Scientist: How does a small protein grip a site that mixes an exposed strand edge, oily patches and scattered charges? Backbone groups need hydrogen-bond partners, nonpolar surfaces need cover, and charges are costly to bury. The target is NADH-quinone oxidoreductase subunit C from Mycolicibacterium vinylchloridicum, and the binder has 86 residues.

Target sequence: MFGISGSGDTSGYGRLVREVALPGSTPRPYGGYFDELVDRLAEVLGADAFGAAVERIVVFRGQLTLEIRRQHLVSVAQVLRDDEQLRFELCCGVSGVHYPDDAGRELHAFYPLMSITHNRRVQLEVACRD

Starting binder: QFTRMTFRFVSQDGDPRVVLNFEFDRGRIYLIIRDPDGNERIRPVTARELREILRRLLRQLPGASDRTIEEFIELVFEAIRLFADF

A model of the two together, with the target as the first chain:
Amino acid sequence: MFGISGSGDTSGYGRLVREVALPGSTPRPYGGYFDELVDRLAEVLGADAFGAAVERIVVFRGQLTLEIRRQHLVSVAQVLRDDEQLRFELCCGVSGVHYPDDAGRELHAFYPLMSITHNRRVQLEVACRD
Amino acid sequence: QFTRMTFRFVSQDGDPRVVLNFEFDRGRIYLIIRDPDGNERIRPVTARELREILRRLLRQLPGASDRTIEEFIELVFEAIRLFADF
């Protein structure tokens, strides 16, 4: 059994990606506001910094998750929080998921973020390294 | 500078393992404990105590190294610094 059961065991700000353990990147288009969100983040960071920071982008069950490399978490989060078109100023919590099959990176932290200003959500994911 | 955050930990197989709720107010941390009757109790904790609580809980995970656990705890505190005005 992988991930979170069909019960709502994720935080109230979004579902963790549990039944799709370690999914690959979702191809464009992401749908809804997700394409605009990712485009704006890349625009503000710049292409090189965006590519260095974002390891994968996953869309699953209407939720956008950005896997961010640990060393870039603060800079990405600051852009998401502070940029006028983004304004992801609320972090609803920190969730951890244990992926035993992701050797050396078994613990992932998830940060469900919300923009009250724009009524949008995005989840950040960071793998802890062994 | 009041903020409420939930630390929630689930296994990859979907089994919830840990749910902790915290409130942050003017540089202070409060652990929110829910008893079986659903009543919430608030217990002040220091940052050091919170780290130790998280460390103890995370060491119960199979295969998680001490280094990985410490990194996860730092990620929790990064979120606190970024979003809780702590």

Colleague: All structures and outcomes here are computed predictions, not measurements. The binder's first strand pairs with the target's backbone from Cys92 to Gly96, and its second helix lies across the neighboring sheet. This design is our first baseline, and substitutions are always in the binder.

Scientist: Can a variant with lysine in place of Arg67 and methionine in place of Phe83 out-bind the baseline?

Colleague: No, it is predicted to fall short. Lysine stays against target Asp130 and adds a hydrogen bond to its backbone. But where the Phe83 ring meets target Arg81, Glu89, Cys91 and Leu113, methionine keeps only Cys91, the likelier cost.

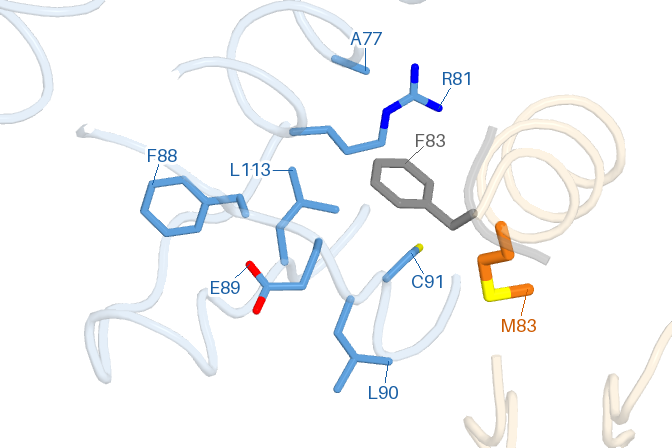
Methionine in place of Phe83 near target Arg81, Cys91 and Leu113, with the old side chain gray, the new orange and target residues blue. The close-ups each come from a single predicted structure, whose polar contacts are dashed; the discussion ignores those that don't recur across predictions.

Scientist: Would arginine in place of Ser65, glutamine in place of Glu71, tyrosine in place of Phe72 and glutamate in place of Leu82 help or hurt?

Colleague: Neither, really, in the prediction. The salt bridge from position 71 to target Arg70 disappears, while Arg65 forms one with target Asp130. Tyrosine keeps much of the ring's packing and hydrogen-bonds to target Ser95. Gains and losses may cancel.

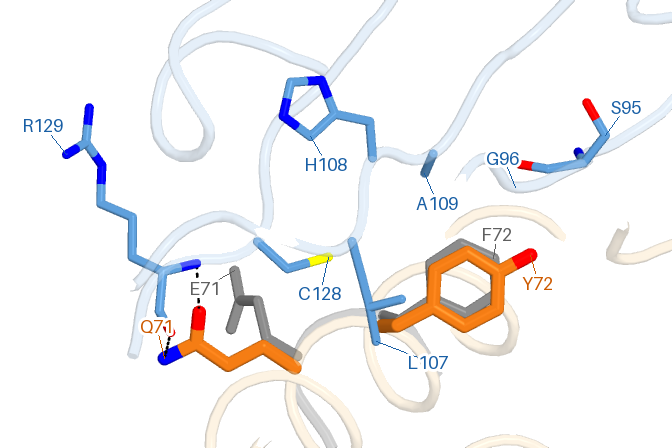
Tyrosine in place of Phe72 and glutamine in place of Glu71, near target Ser95, Ala109 and Cys128.

Scientist: Do histidine in place of Pro62 and asparagine in place of Leu75 weaken the hold?

Colleague: Yes, the predicted hold is greatly reduced, and no reliable pose emerges. In the baseline, the loop's Pro62 rests against target His98, and the helix's Leu75 covers target Ala109 and Val126. Polar asparagine probably suits that oily patch poorly, though either substitution could be responsible.

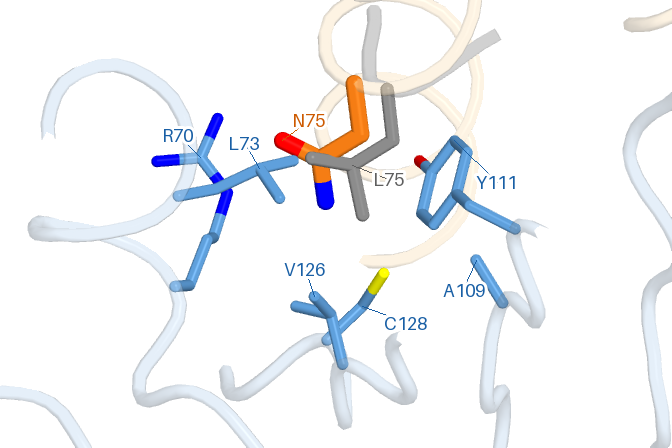
Asparagine in place of Leu75, near target Ala109, Tyr111 and Val126.

Scientist: What happens to binding with valine in place of Phe72 and threonine in place of Glu74?

Colleague: Predicted binding decreases. Phe72 spreads over target Ser95, Gly96, Leu107, Ala109 and Cys128, whereas valine only grazes Leu107 and Cys128. Position 74 is marginal either way, so the unfilled space seems the better explanation.

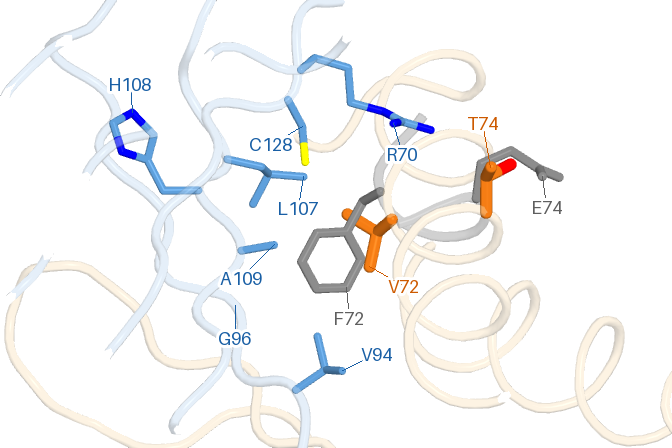
Valine in place of Phe72 and threonine in place of Glu74, near target Arg70, Leu107 and Cys128.

Scientist: Would switching to aspartate in place of Phe7 and arginine in place of Glu71 improve the design?

Colleague: No, it is a predicted setback, with the pose left uncertain. Arginine puts a positive charge where glutamate pairs with target Arg70, which may repel it. Phe7 only brushes target Val94, but aspartate could unsettle the binder's strand.

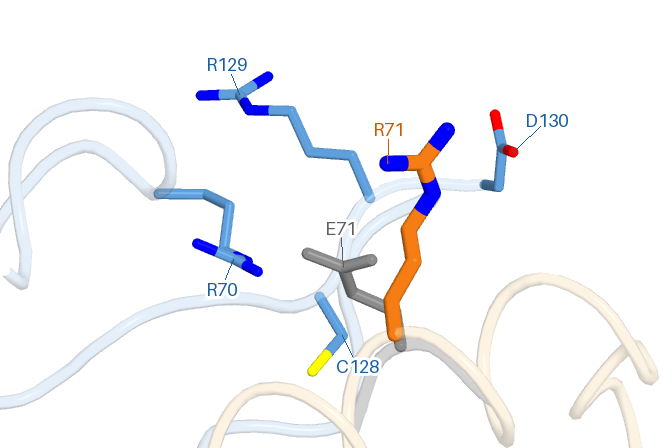
Arginine in place of Glu71, near target Arg70 and Asp130.

Scientist: How should alanine in place of Leu61 with glutamine in place of Thr68 rank against the baseline?

Colleague: Above it, by prediction, so both carry forward. On the helix, threonine touches only target Leu107. The longer glutamine keeps that, reaches target Cys128, and hydrogen-bonds to target Glu106, Asp130 and the Gly104 backbone. Ala61 makes no lasting contact, so the amide plausibly matters more, though it isn't tested alone.

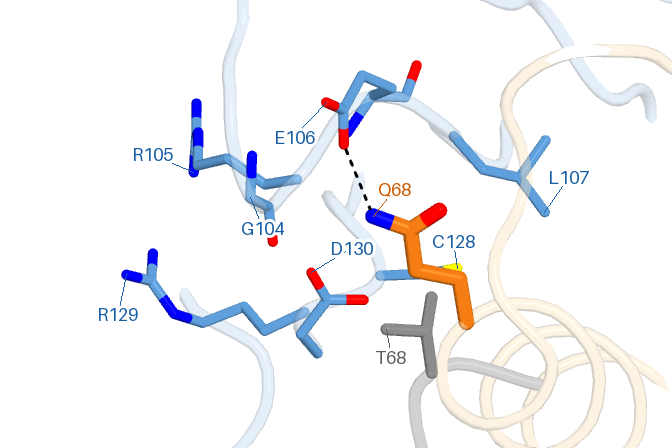
Glutamine in place of Thr68, near target Gly104, Glu106 and Asp130.

Scientist: Can methionine in place of Phe9 with valine in place of Gln68 beat this new baseline?

Colleague: No, it is expected to bind more weakly. Methionine keeps the strand's contact with target Gly96 and adds Leu107. Valine still touches target Leu107 and Asp130, but cannot make glutamine's hydrogen bonds, which probably explains the decline.

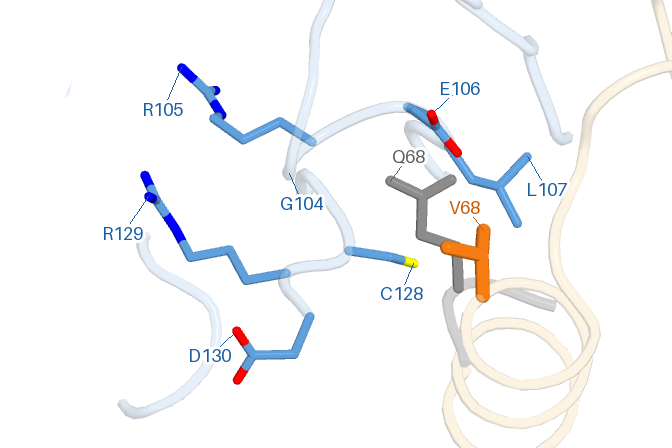
Valine in place of Gln68, near target Glu106, Leu107 and Asp130.

Scientist: Would isoleucine in place of Phe2, tryptophan in place of Gln12, methionine in place of Phe83 and glutamate in place of Phe86 help or hurt?

Colleague: They hurt badly in the prediction. The pose shifts, position 2 leaves target Leu90, and Trp12 lacks glutamine's hydrogen bond to target Val20. Methionine again keeps only target Cys91, and position 86 leaves target Arg81. The blame can't be divided.

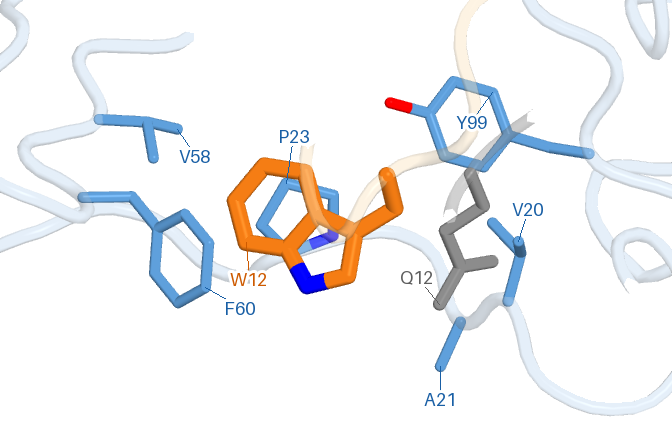
Tryptophan in place of Gln12 near target Val20 and Tyr99, with the old binder overlaid on the new pose.

Scientist: Do leucine in place of Arg17 and methionine in place of Val76 loosen the grip?

Colleague: Yes, the modelled grip weakens. Position 17 stays off the interface, and either residue at 76 touches target Val94. Binder Gln68 loses its hydrogen bond to target Asp130, but the contacts offer no clear explanation.

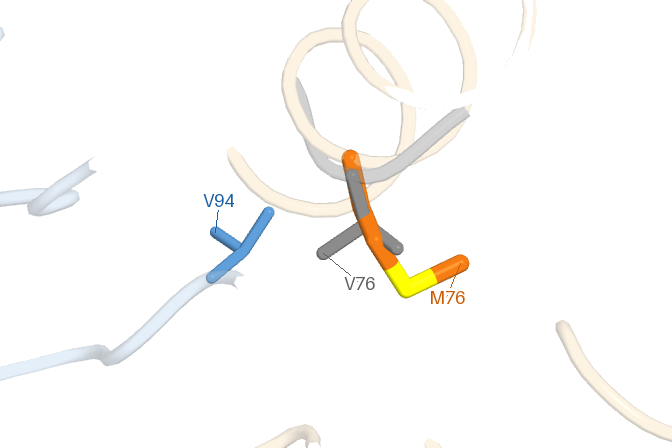
Methionine in place of Val76, beside target Val94.

Scientist: What happens with tyrosine in place of Phe7, leucine in place of Phe9, leucine in place of Phe72 and glutamate in place of Phe86?

Colleague: Predicted binding stays about level. Tyr7 remains marginal, Leu9 keeps target Gly96, and Glu86 loses target Arg81. Leu72 gives up the target's paired strand but still covers its Leu107, Ala109 and Cys128. Since valine falls short there and tyrosine ties, reach may matter more than aromaticity.

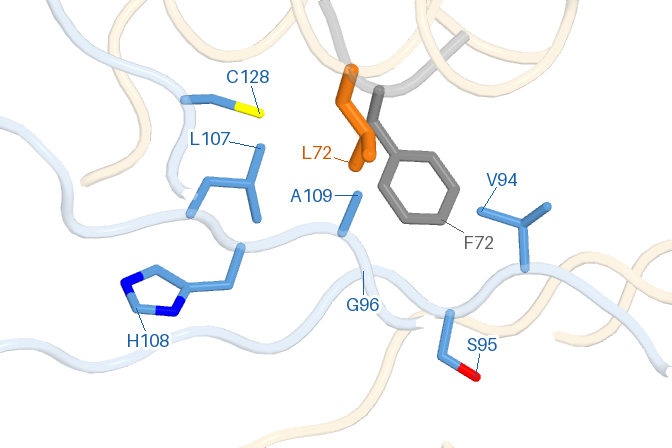
Leucine in place of Phe72, near target Leu107, Ala109 and Cys128.

Scientist: Would valine in place of Ala61 and valine in place of Ser65 be an improvement?

Colleague: No, the prediction is a lateral change. In a shifted pose, Val61 gains contact with target His98, while Val65 loses serine's hydrogen bond to target Asp130. These loop changes may offset each other.

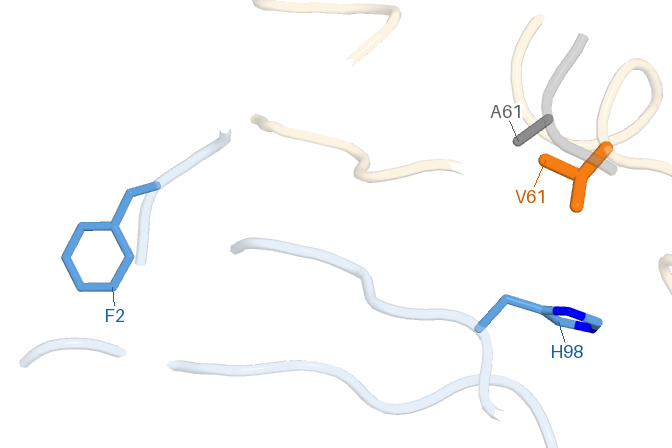
Valine in place of Ala61, near target Phe2 and His98.

Scientist: Where does phenylalanine in place of Arg17 with leucine in place of Phe86 rank?

Colleague: About level with the baseline, as computed. Position 17 still has no steady partner, and leucine drops the terminal ring's contact with target Arg81, which looks dispensable. Binder Gln68 again loses its bond to target Asp130, so that loss alone hardly explains the earlier decline.

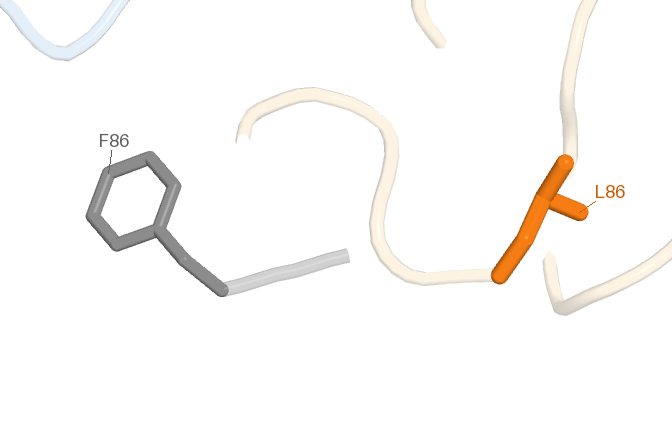
Leucine in place of Phe86, with the old binder overlaid on the new pose and no target residue close enough to draw.

Scientist: Can asparagine in place of Phe2 with threonine in place of Asp15 outdo the baseline?

Colleague: Yes, it is predicted to, and both are kept. Position 2 gives up target Leu90, and neither new loop residue has a steady target contact. The pose shifts and binder Phe83 regains target Glu89, but the contacts don't really account for the gain.

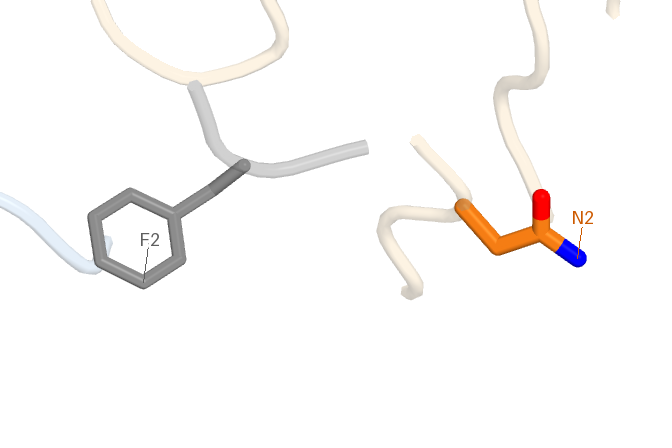
Asparagine in place of Phe2, with the old binder overlaid on the new pose and no target residue near enough to show.

Scientist: Would asparagine in place of Arg8 and glycine in place of Leu82 help or hurt?

Colleague: They are expected to hurt. The pose moves and strand pairing frays: position 8 loses its backbone bond to target Val94 and its contact with Ser95, and binder Thr6 lets go of target Cys92. Gly82 loses the backbone bond to target Arg81. Both new residues may favor the local structure less.

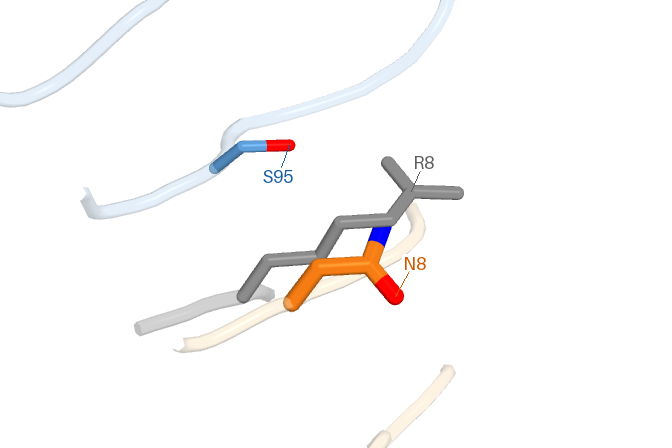
Asparagine in place of Arg8 beside target Ser95, with the old binder overlaid on the new pose.

Scientist: Do arginine in place of Ser65 and glutamate in place of Ala79 reduce the hold?

Colleague: Yes, the predicted hold drops sharply, although Arg65 forms a salt bridge with target Asp130. That arginine also appears in an earlier tie, so suspicion falls on Glu79. It puts a larger, charged group where alanine sits against target Tyr111, and binder Leu75 loses its packing against that ring.

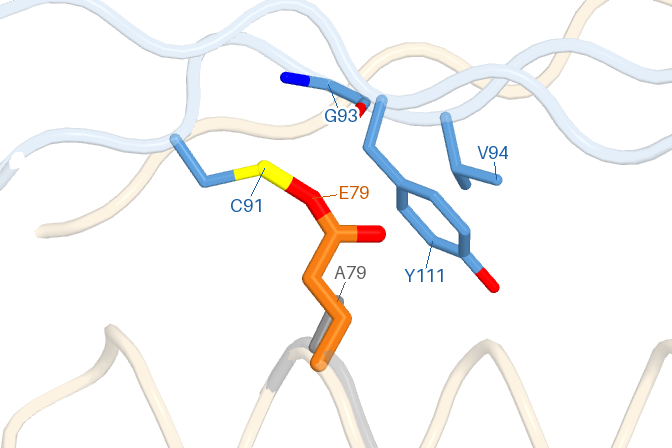
Glutamate in place of Ala79, near target Val94 and Tyr111.

Scientist: What follows from serine in place of Gln1, asparagine in place of Thr3, aspartate in place of Glu74 and tryptophan in place of Phe83?

Colleague: Predicted binding increases, making this the baseline. Tryptophan keeps phenylalanine's partners, adds target Ala77 and Leu90, and hydrogen-bonds to the target's Phe88 backbone, something phenylalanine's ring cannot do. Ser1 pairs with target Glu89 through the backbone, and binder Asn2 now bonds to target Cys91. Positions 3 and 74 remain peripheral. The ring and the binder's N-terminus may share the credit.

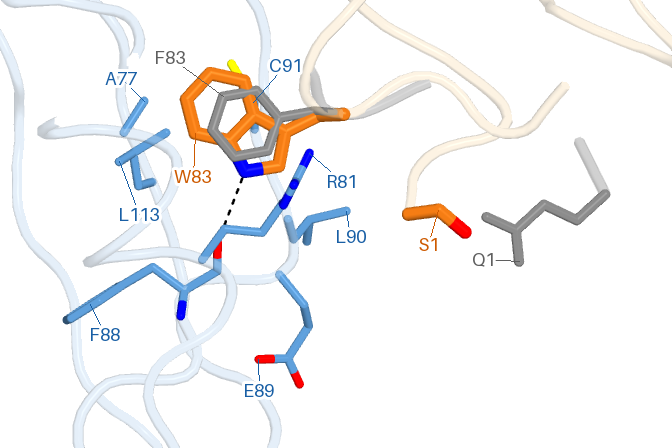
Tryptophan in place of Phe83 and serine in place of Gln1, near target Phe88, Glu89 and Leu90.

Scientist: Would moving to tryptophan in place of Asn2 and glutamate in place of Trp83 improve matters?

Colleague: No, it is a large predicted setback. Position 2 loses target Leu90 and Cys91. Glu83 bonds to the target's Cys91 backbone but abandons the ring's other partners, and sits near the like charge of target Glu89. Both losses probably count.

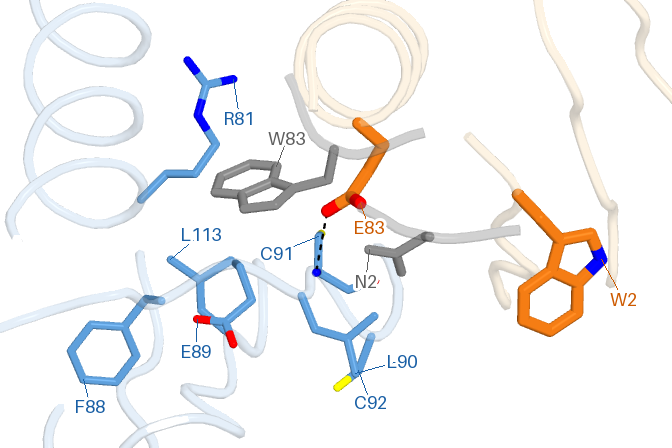
Glutamate in place of Trp83 and tryptophan in place of Asn2, near target Glu89, Leu90 and Cys91.

Scientist: How does aspartate in place of Ser65 with tyrosine in place of Leu75 rank?

Colleague: Below the baseline in predicted binding. Tyrosine adds contacts with target Leu73, Ala127 and Cys128, but Asp65 replaces a hydrogen bond with a negative charge beside target Asp130. Binder Glu78 also loses its salt bridge to target Arg70. The electrostatic costs may outweigh the extra packing.

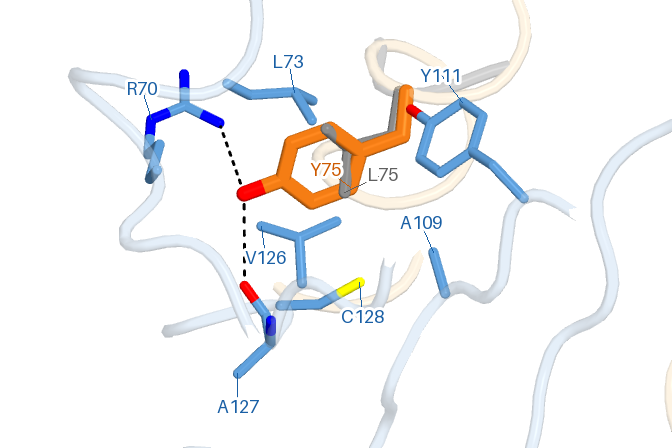
Tyrosine in place of Leu75, near target Arg70, Leu73 and Ala127.

Scientist: Can isoleucine in place of Thr6 with glutamine in place of Glu78 out-bind the baseline?

Colleague: No, it falls short in the prediction. Ile6 preserves the backbone bonds to target Cys92 and Val94. Neutral Gln78 trades the salt bridge with target Arg70 for contact with target Val74, the more apparent cost.

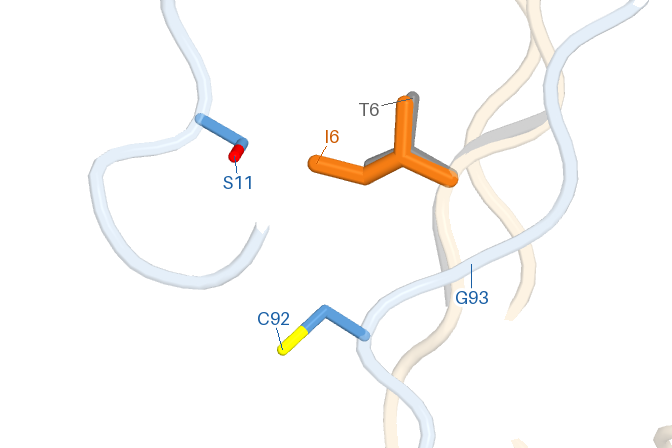
Isoleucine in place of Thr6 near target Cys92 and Gly93, with the old binder overlaid on the new pose.

Scientist: Which design is best overall?

Colleague: The one carrying Ser1, Asn2, Asn3, Thr15, Ala61, Gln68, Asp74 and Trp83. It is predicted to bind far better than the start, with a confidently modelled interface.

Final binder: SNNRMTFRFVSQDGTPRVVLNFEFDRGRIYLIIRDPDGNERIRPVTARELREILRRLLRQAPGASDRQIEEFIDLVFEAIRLWADF

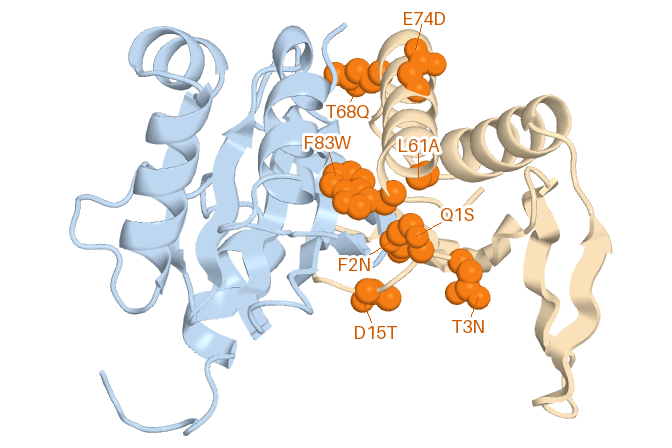
The final complex, with the target pale blue, the binder pale orange and side chains that differ from the start as orange spheres.

Scientist: What does this target want from a binder?

Colleague: The predictions favor a strand whose positions 6, 8 and 10 pair with target Cys92 to Gly96, preceded by Ser1 and Asn2 against target Glu89 to Cys91. On the helix, they favor glutamine at 68 for the target's acidic loops, a hydrophobic residue with enough reach at 72, leucine at 75, small alanine at 79 and tryptophan at 83. Glutamates at 71 and 78 complement target Arg70, though the first appears more expendable.

They disfavor negative charge at 65, 79 or 83, positive charge at 71, valine at 68 or 72, asparagine at 75 and methionine at 83. Because the substitutions come in groups, each of these preferences remains an inference.